Residue replacements in a nanobody designed against a Roadblock/LAMTOR2 domain

The target is a Roadblock/LAMTOR2 domain-containing protein from Thermoleophilia.

Target sequence: MRPPASTPALALRDLSELTTDVRAAIVLGTDGSLLAAEPERGDLGERLRELTLAVLEGADAAGGEPPTEVEIATQAGAVYVVRGKGSALALVAGRFTLSSLMRYDLRRMLADLGEGSG

Starting nanobody, numbered sequentially along the chain: QVQLVESGGGLVQPGGSLRLSCAASGFDLDIFLMAWFRQAPGKEREGVSWLNIATGSTTYVDSVKDRFTISRHNANNTVYLQMNMLKPEDTAIYYCAAFVSRGSPRLLKLKAYWGQGTQVTVSS

This is the structural model for those sequences.
Amino acid sequence: MRPPASTPALALRDLSELTTDVRAAIVLGTDGSLLAAEPERGDLGERLRELTLAVLEGADAAGGEPPTEVEIATQAGAVYVVRGKGSALALVAGRFTLSSLMRYDLRRMLADLGEGSG
Amino acid sequence: QVQLVESGGGLVQPGGSLRLSCAASGFDLDIFLMAWFRQAPGKEREGVSWLNIATGSTTYVDSVKDRFTISRHNANNTVYLQMNMLKPEDTAIYYCAAFVSRGSPRLLKLKAYWGQGTQVTVSS
């Protein structure tokens, strides 16, 4: 199968080719469903989805303006989440990733995926 | 100083129960989420359950749904993990985690803090 360049799976593969320190990445739809994961095999994508949804649910429940970007510093590196009008991208990266560039790249990728459709 | 201390681990037979406790101290900061993670021998650390501190909302990974319950005691900063119907594949070091907010409204910055872990062994 040859998916279009803007599909979730192709977007994640393009991201991993641009950045060597990405350990996992996902695309979530408007209902929180896992649209794509890198790596595709195993349950790492689903684990990242559950963390991402827990964080976003908490952010939405806290009141005030919901955030569009989340950064979680960990001992091994960081988790980055960028959220559009209903979809989200999340990835796990190592300690040496520049956080502002990573969030910028994720926002660009989210826009390329046709954010207007949700 | 921020500190998380787990307790309640031990050896239990399949089908048995354990309750883990996590005592949090030194947190004058806004705790966003409390969570339990586990790490089995030879595997990566994985999330198990999450508790939103503000709302009480809980989330579980599929493999533990209906068997594990995360909760918080109203009178103190202690989070629990009640583990029922334990299976050999639940054998792991269980870590308590706190995700502490440090960000502004548009960018939510969290920092994860970890306890030392408590061993749970499910063996016949």

All structures and binding effects described here are computed, and only experiments could confirm them.

The binder with L110D is predicted to be a far weaker hit than the starting design, which serves as the first reference. In CDR3, L110 rests against target V55 and I72 and forms backbone hydrogen bonds with target E71 and A73. The mutant cannot be placed reliably on the target, probably because burying a carboxylate among nonpolar side chains is costly.

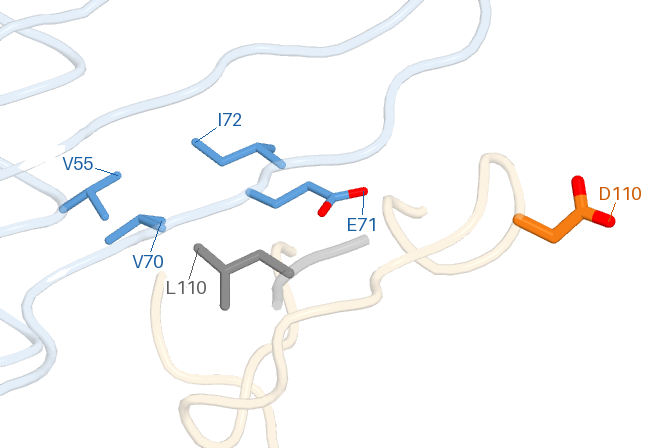
L110D is overlaid on the reference pose, with the old side chain in gray, the new one in orange and target V55, V70, E71 and I72 in blue. Dashes in these pictures mark polar contacts in a single prediction; the text follows the consensus of the predictions, so the two can differ.

The variant carrying F32L and L107F is modelled to engage the target more strongly than the reference does, and takes its place. In CDR1, the smaller L32 keeps contact with target helix residues G58 and A59 but loses V55. In CDR3, F107 retains target E69 and R103 and exchanges V70 for E71, and its flat ring may suit these long charged side chains. Binder N52 also gains a hydrogen bond to the target E57 backbone, while binder W50 loses target L51. Neither replacement can be credited alone.

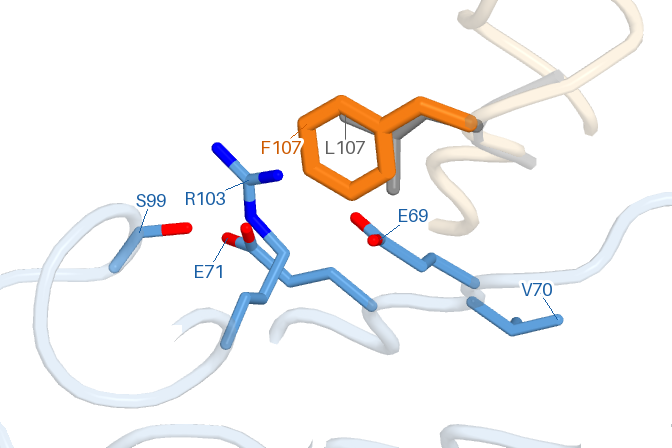
L107F is shown with target E69, V70, E71, S99 and R103.

With K109R, the binder is expected to bind about as tightly as the reference, which is retained. K109 in CDR3 only grazes target E71, whereas arginine forms a salt bridge with it. The hydrogen bond from binder N52 to target E57 is lost, which may offset the gain, although exposed salt bridges often add little anyway.

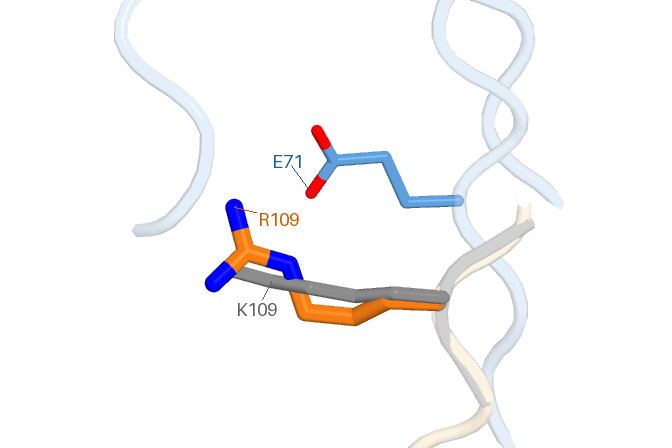
K109R is shown beside target E71.

L108H leaves the nanobody a far weaker predicted binder and is dropped. L108 in CDR3 sits among target A59, P67 and V70 while its backbone pairs with target E69 and E71. No dependable binding mode emerges for the mutant, suggesting that a polar imidazole ring fits poorly in this nonpolar site.

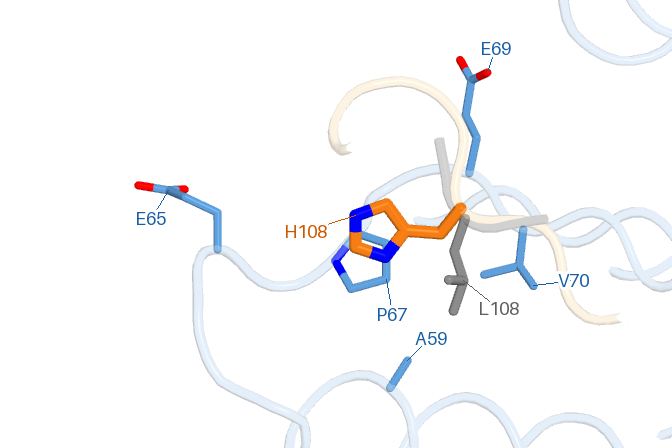
L108H is overlaid on the reference pose near target A59, E65, P67, E69 and V70.

The binder with L108P is computed to be a much weaker hit than the reference, and its position on the target is uncertain. Proline lacks an amide hydrogen and constrains the backbone, so it probably disrupts the pairing with target E69 and E71 as well as removing the leucine's nonpolar contacts.

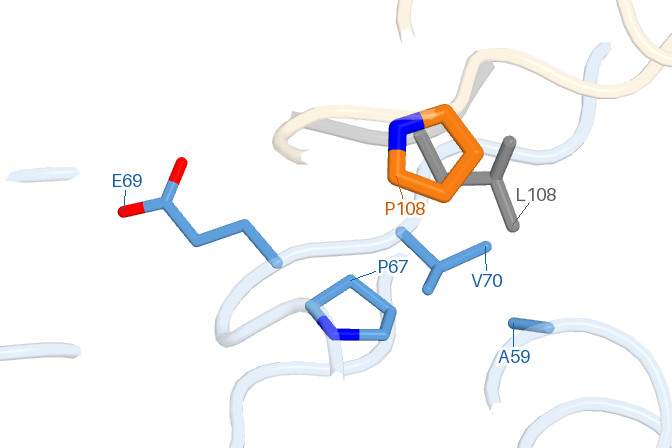
L108P is shown with target A59, P67, E69 and V70.

The variant with F107W and K109Y is predicted to engage the target far less strongly than the reference does. Binder F107 lies against target E69, E71 and R103, and binder K109 scarcely reaches target E71. Larger rings on both sides of binder L108 may crowd the target strand, but the mutant has no reliable placement, and either replacement could be responsible.

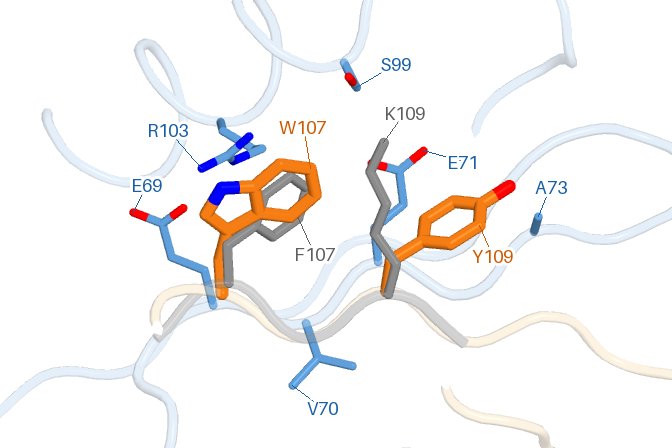
F107W and K109Y are shown with target E69, V70, E71, A73, S99 and R103.

With R106I, the binder is expected to bind far less tightly, so arginine stays. R106 in CDR3 makes backbone hydrogen bonds with target T68 and E69, whereas the mutant yields no convincing complex. Isoleucine could in principle make the same bonds, so these contacts do not explain the loss.

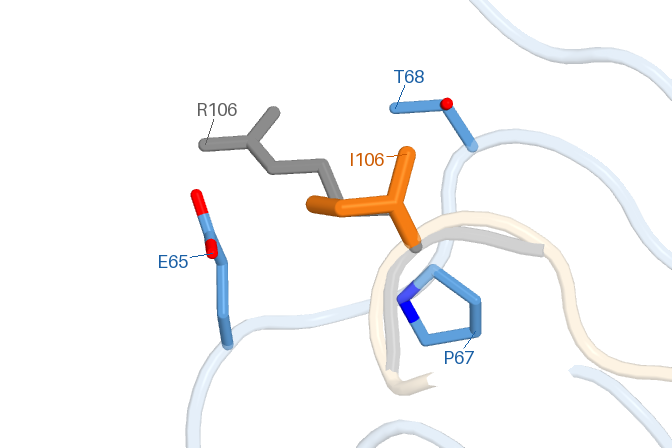
R106I is shown near target E65, P67 and T68.

Together, L32V, L33Y and P105W leave the nanobody a much weaker binder in the prediction. In the reference, CDR1 covers the target helix, with binder L32 on G58 and A59 and binder L33 on A54 and V55. P105 in CDR3 brushes target E65, P66 and P67. The new aromatic rings may be too bulky, but the mutant's contacts are unresolved and the replacements cannot be separated.

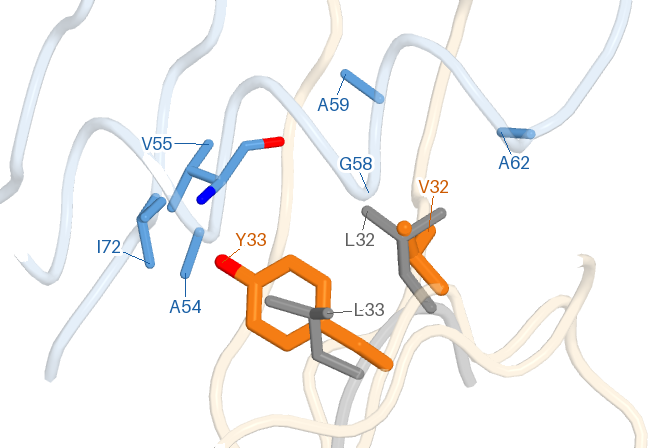
L33Y and L32V are shown with target A54, V55, G58, A59, A62 and I72.

The binder with L110F is modelled as a far weaker hit than the reference. L110 lies between target V55 on the helix and V70 and I72 on the strand, and the mutant finds no well-defined position. Since phenylalanine and aspartate both fare poorly, the site appears to select for size and shape as well as hydrophobicity.

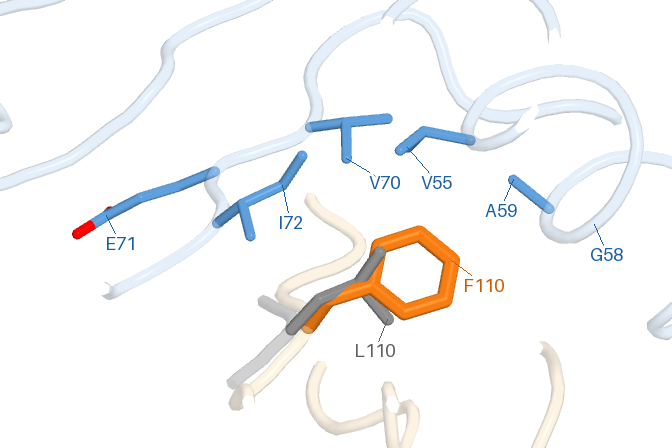
L110F is shown with target V55, G58, A59, V70, E71 and I72.

The P105V variant is predicted to engage the target less strongly than the reference does. Binder P105 has only marginal contact with the target loop at E65, P66 and P67, yet the mutant cannot be positioned with confidence. Lost packing is an unlikely cause, and the β-branched valine may instead alter the shape of CDR3.

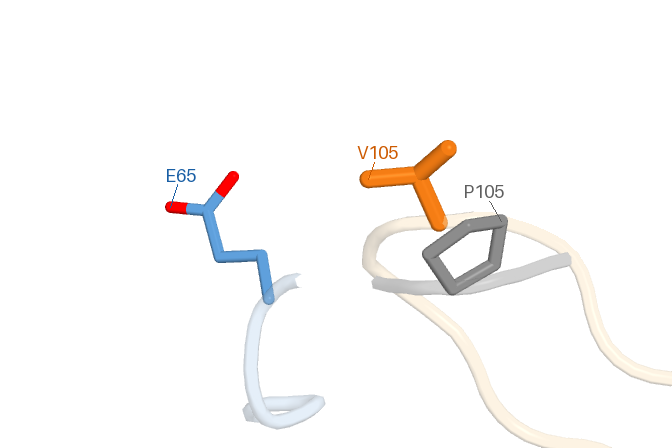
P105V is shown near target E65.

With N52I, K111Q and A112L, the binder is expected to bind far more tightly, and this mutant becomes the reference. In CDR2, I52 trades the hydrogen bond to the target E57 backbone for packing against E57 and G58, where glycine leaves room on the helix surface. In CDR3, Q111 turns a glancing contact with target A73 into close packing and a hydrogen bond to its backbone. Binder L112 keeps the backbone pairing with target A73 and adds contact with T74.

Elsewhere, binder E44 gains a salt bridge with target R41, and binder F99 picks up target V55 as binder L110 loses it. Binder R106 loses its backbone bonds to target T68 and E69. The broader packing plausibly outweighs these losses, though the share of each replacement is unknown.

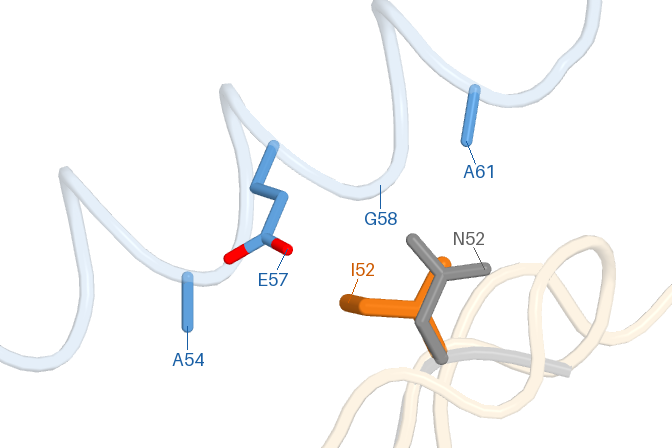
N52I is shown with target A54, E57, G58 and A61.

K109R, made in this new reference, leaves the nanobody an about equally good predicted binder and is not carried forward. Arginine again converts a faint contact with target E71 into a salt bridge. No other contact is lost this time, which suggests that the bridge itself is worth little.

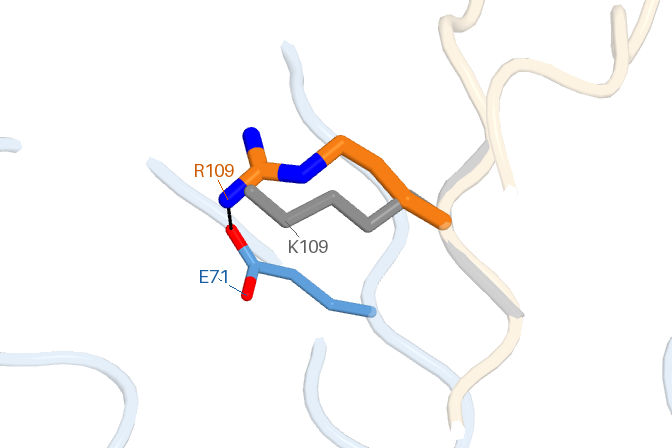
K109R is shown with target E71.

The binder with L33G and L108I is predicted to be a far weaker hit than the reference, and no trustworthy complex emerges. Glycine removes the CDR1 side chain that meets target V55. Isoleucine moves the branch point of the side chain lying among target A59, P67 and V70. Either change could spoil the fit.

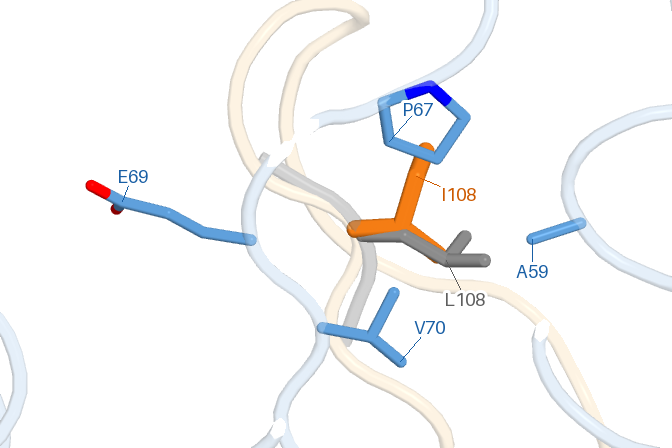
L108I is shown with target A59, P67, E69 and V70.

The variant with A54Y and F107R is computed to engage the target less strongly than the reference does. In CDR2, Y54 keeps the alanine's contact with target A61 and adds A62. Binder R107 still meets target E69 but loses the ring's packing against E71 and R103, and brings a positive charge close to the latter. Repulsion is a plausible cause, although the tyrosine is not tested separately.

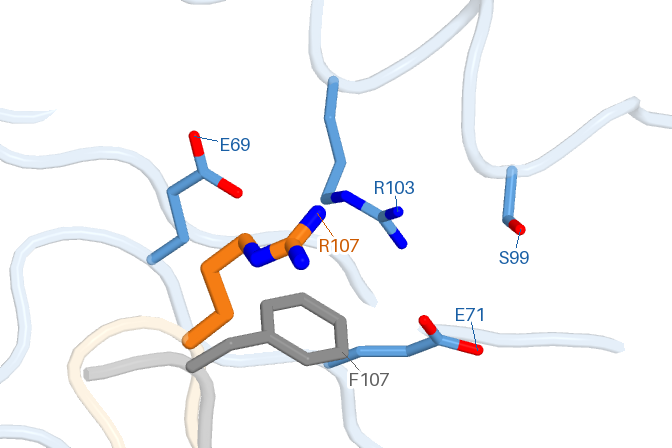
F107R is shown with target E69, E71, S99 and R103.

With L32Q, F107Y and L110F, the binder is expected to bind far less tightly. Binder Q32 leaves target G58 and A59 for A62. Binder Y107 adds a hydrogen bond to target E71, and binder F110 adds contact with target V55 and A59. Binder L33 and L112 gain target G58 and I72, respectively, but binder L108 loses target V70 and binder Q111 loses its hold on target A73. The larger F110 may displace its neighbours, consistent with its earlier result alone, though the other replacements may contribute.

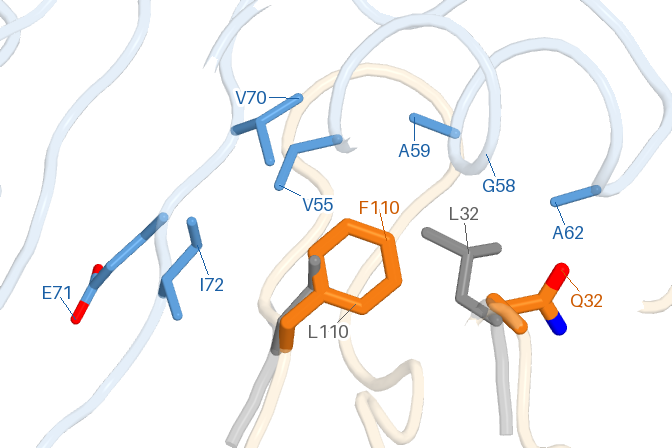
L110F and L32Q are shown with target V55, G58, A59, A62, V70, E71 and I72.

F99L and L112I together leave the nanobody a much weaker predicted binder. F99 in CDR3 spans target L51, V55 and I72, whereas leucine reaches only I72. Binder I112 loses both the backbone bond to target A73 and the contact with T74. Binder L33, E44 and R45 also lose contacts, and gains at binder I52, T55 and R106 apparently fail to compensate. Both replacements thin the interface, so either may matter.

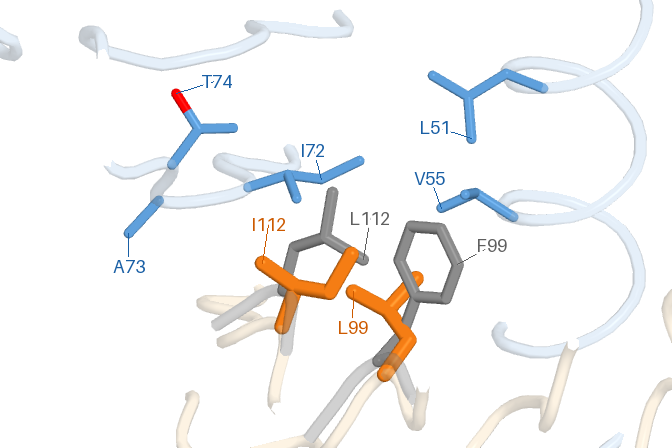
F99L and L112I are shown with target L51, V55, I72, A73 and T74.

The binder with P105G is predicted to be a stronger hit than the reference and replaces it. Like proline, G105 hardly meets the target loop around E65, but the adjacent binder R106 regains its backbone hydrogen bonds with target T68 and E69. Glycine probably permits a CDR3 conformation that is less accessible to proline or valine.

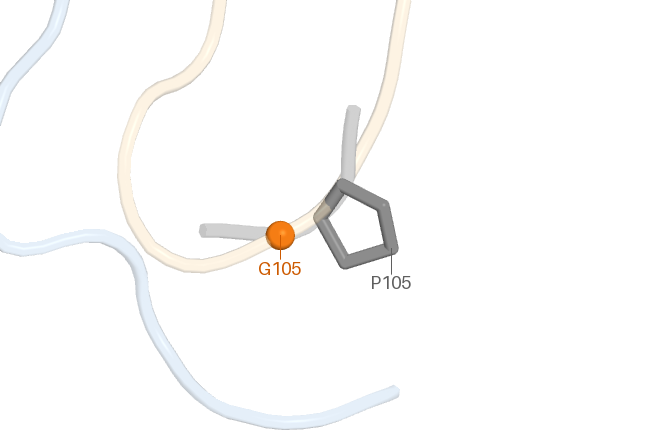
P105G is shown with no target residue near enough to be drawn.

The variant with F99N, R106K and L112F is modelled to engage the target far less strongly than the reference does. The small, polar N99 loses target L51 and only skims V55 and I72. Binder F112 keeps its backbone bond to target A73 but loses T74. Binder K106 preserves the arginine's contacts, including a salt bridge with target E65, so the other replacements are likelier causes. New helix contacts from binder L32 and I52, and relief of the like-charge approach between binder E46 and target D43, appear insufficient to compensate.

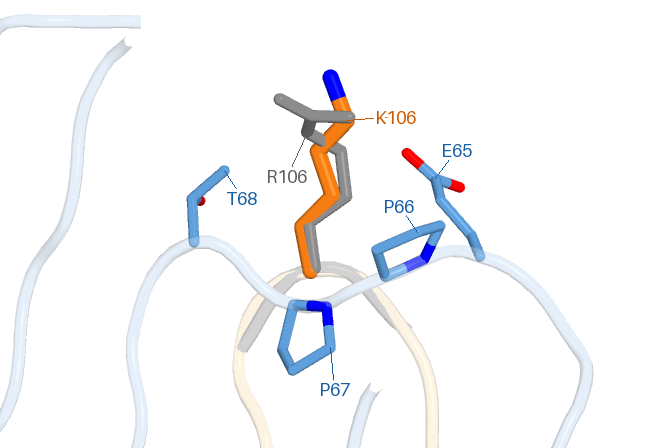
R106K is shown with target E65, P66, P67 and T68.

The best design overall is the P105G mutant, which also carries F32L, N52I, L107F, K111Q and A112L. It is predicted to bind far more strongly than the starting nanobody, and its interface is modelled with confidence.

Final sequence: QVQLVESGGGLVQPGGSLRLSCAASGFDLDILLMAWFRQAPGKEREGVSWLIIATGSTTYVDSVKDRFTISRHNANNTVYLQMNMLKPEDTAIYYCAAFVSRGSGRFLKLQLYWGQGTQVTVSS

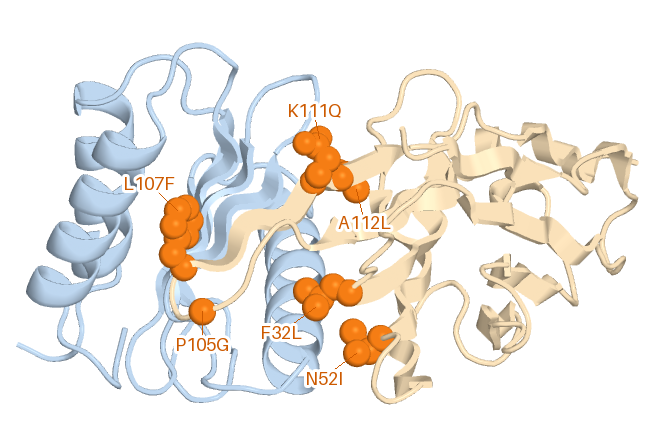
The final complex is shown with the target in pale blue, the binder in pale orange and the side chains that differ from the start as orange spheres.

The predictions favor a binder whose CDR3 pairs with the target backbone from T68 to A73, through binder positions 106, 108, 110 and 112. Leucine is preferred at 108 and 110, facing the nonpolar surface between the target's strand and helix, and phenylalanine at 99 bridges those two elements. The favored designs keep binder R106 and place binder F107 against target E69, E71 and R103, with binder Q111 and L112 at target A73 and T74. Binder L32, L33, W50 and I52 give the helix a nonpolar cover. Several of these preferences rest on combined replacements, whereas glycine at binder position 105 helps on its own.

The predictions disfavor aspartate or phenylalanine at binder position 110, histidine or proline at 108, isoleucine at 106 and valine at 105. Combined mutants also argue, less directly, against a smaller residue at 99 or a positive charge at 107, next to target R103. An added salt bridge from binder position 109 to target E71 brings no predicted benefit, so close nonpolar fit and intact backbone pairing appear to matter more.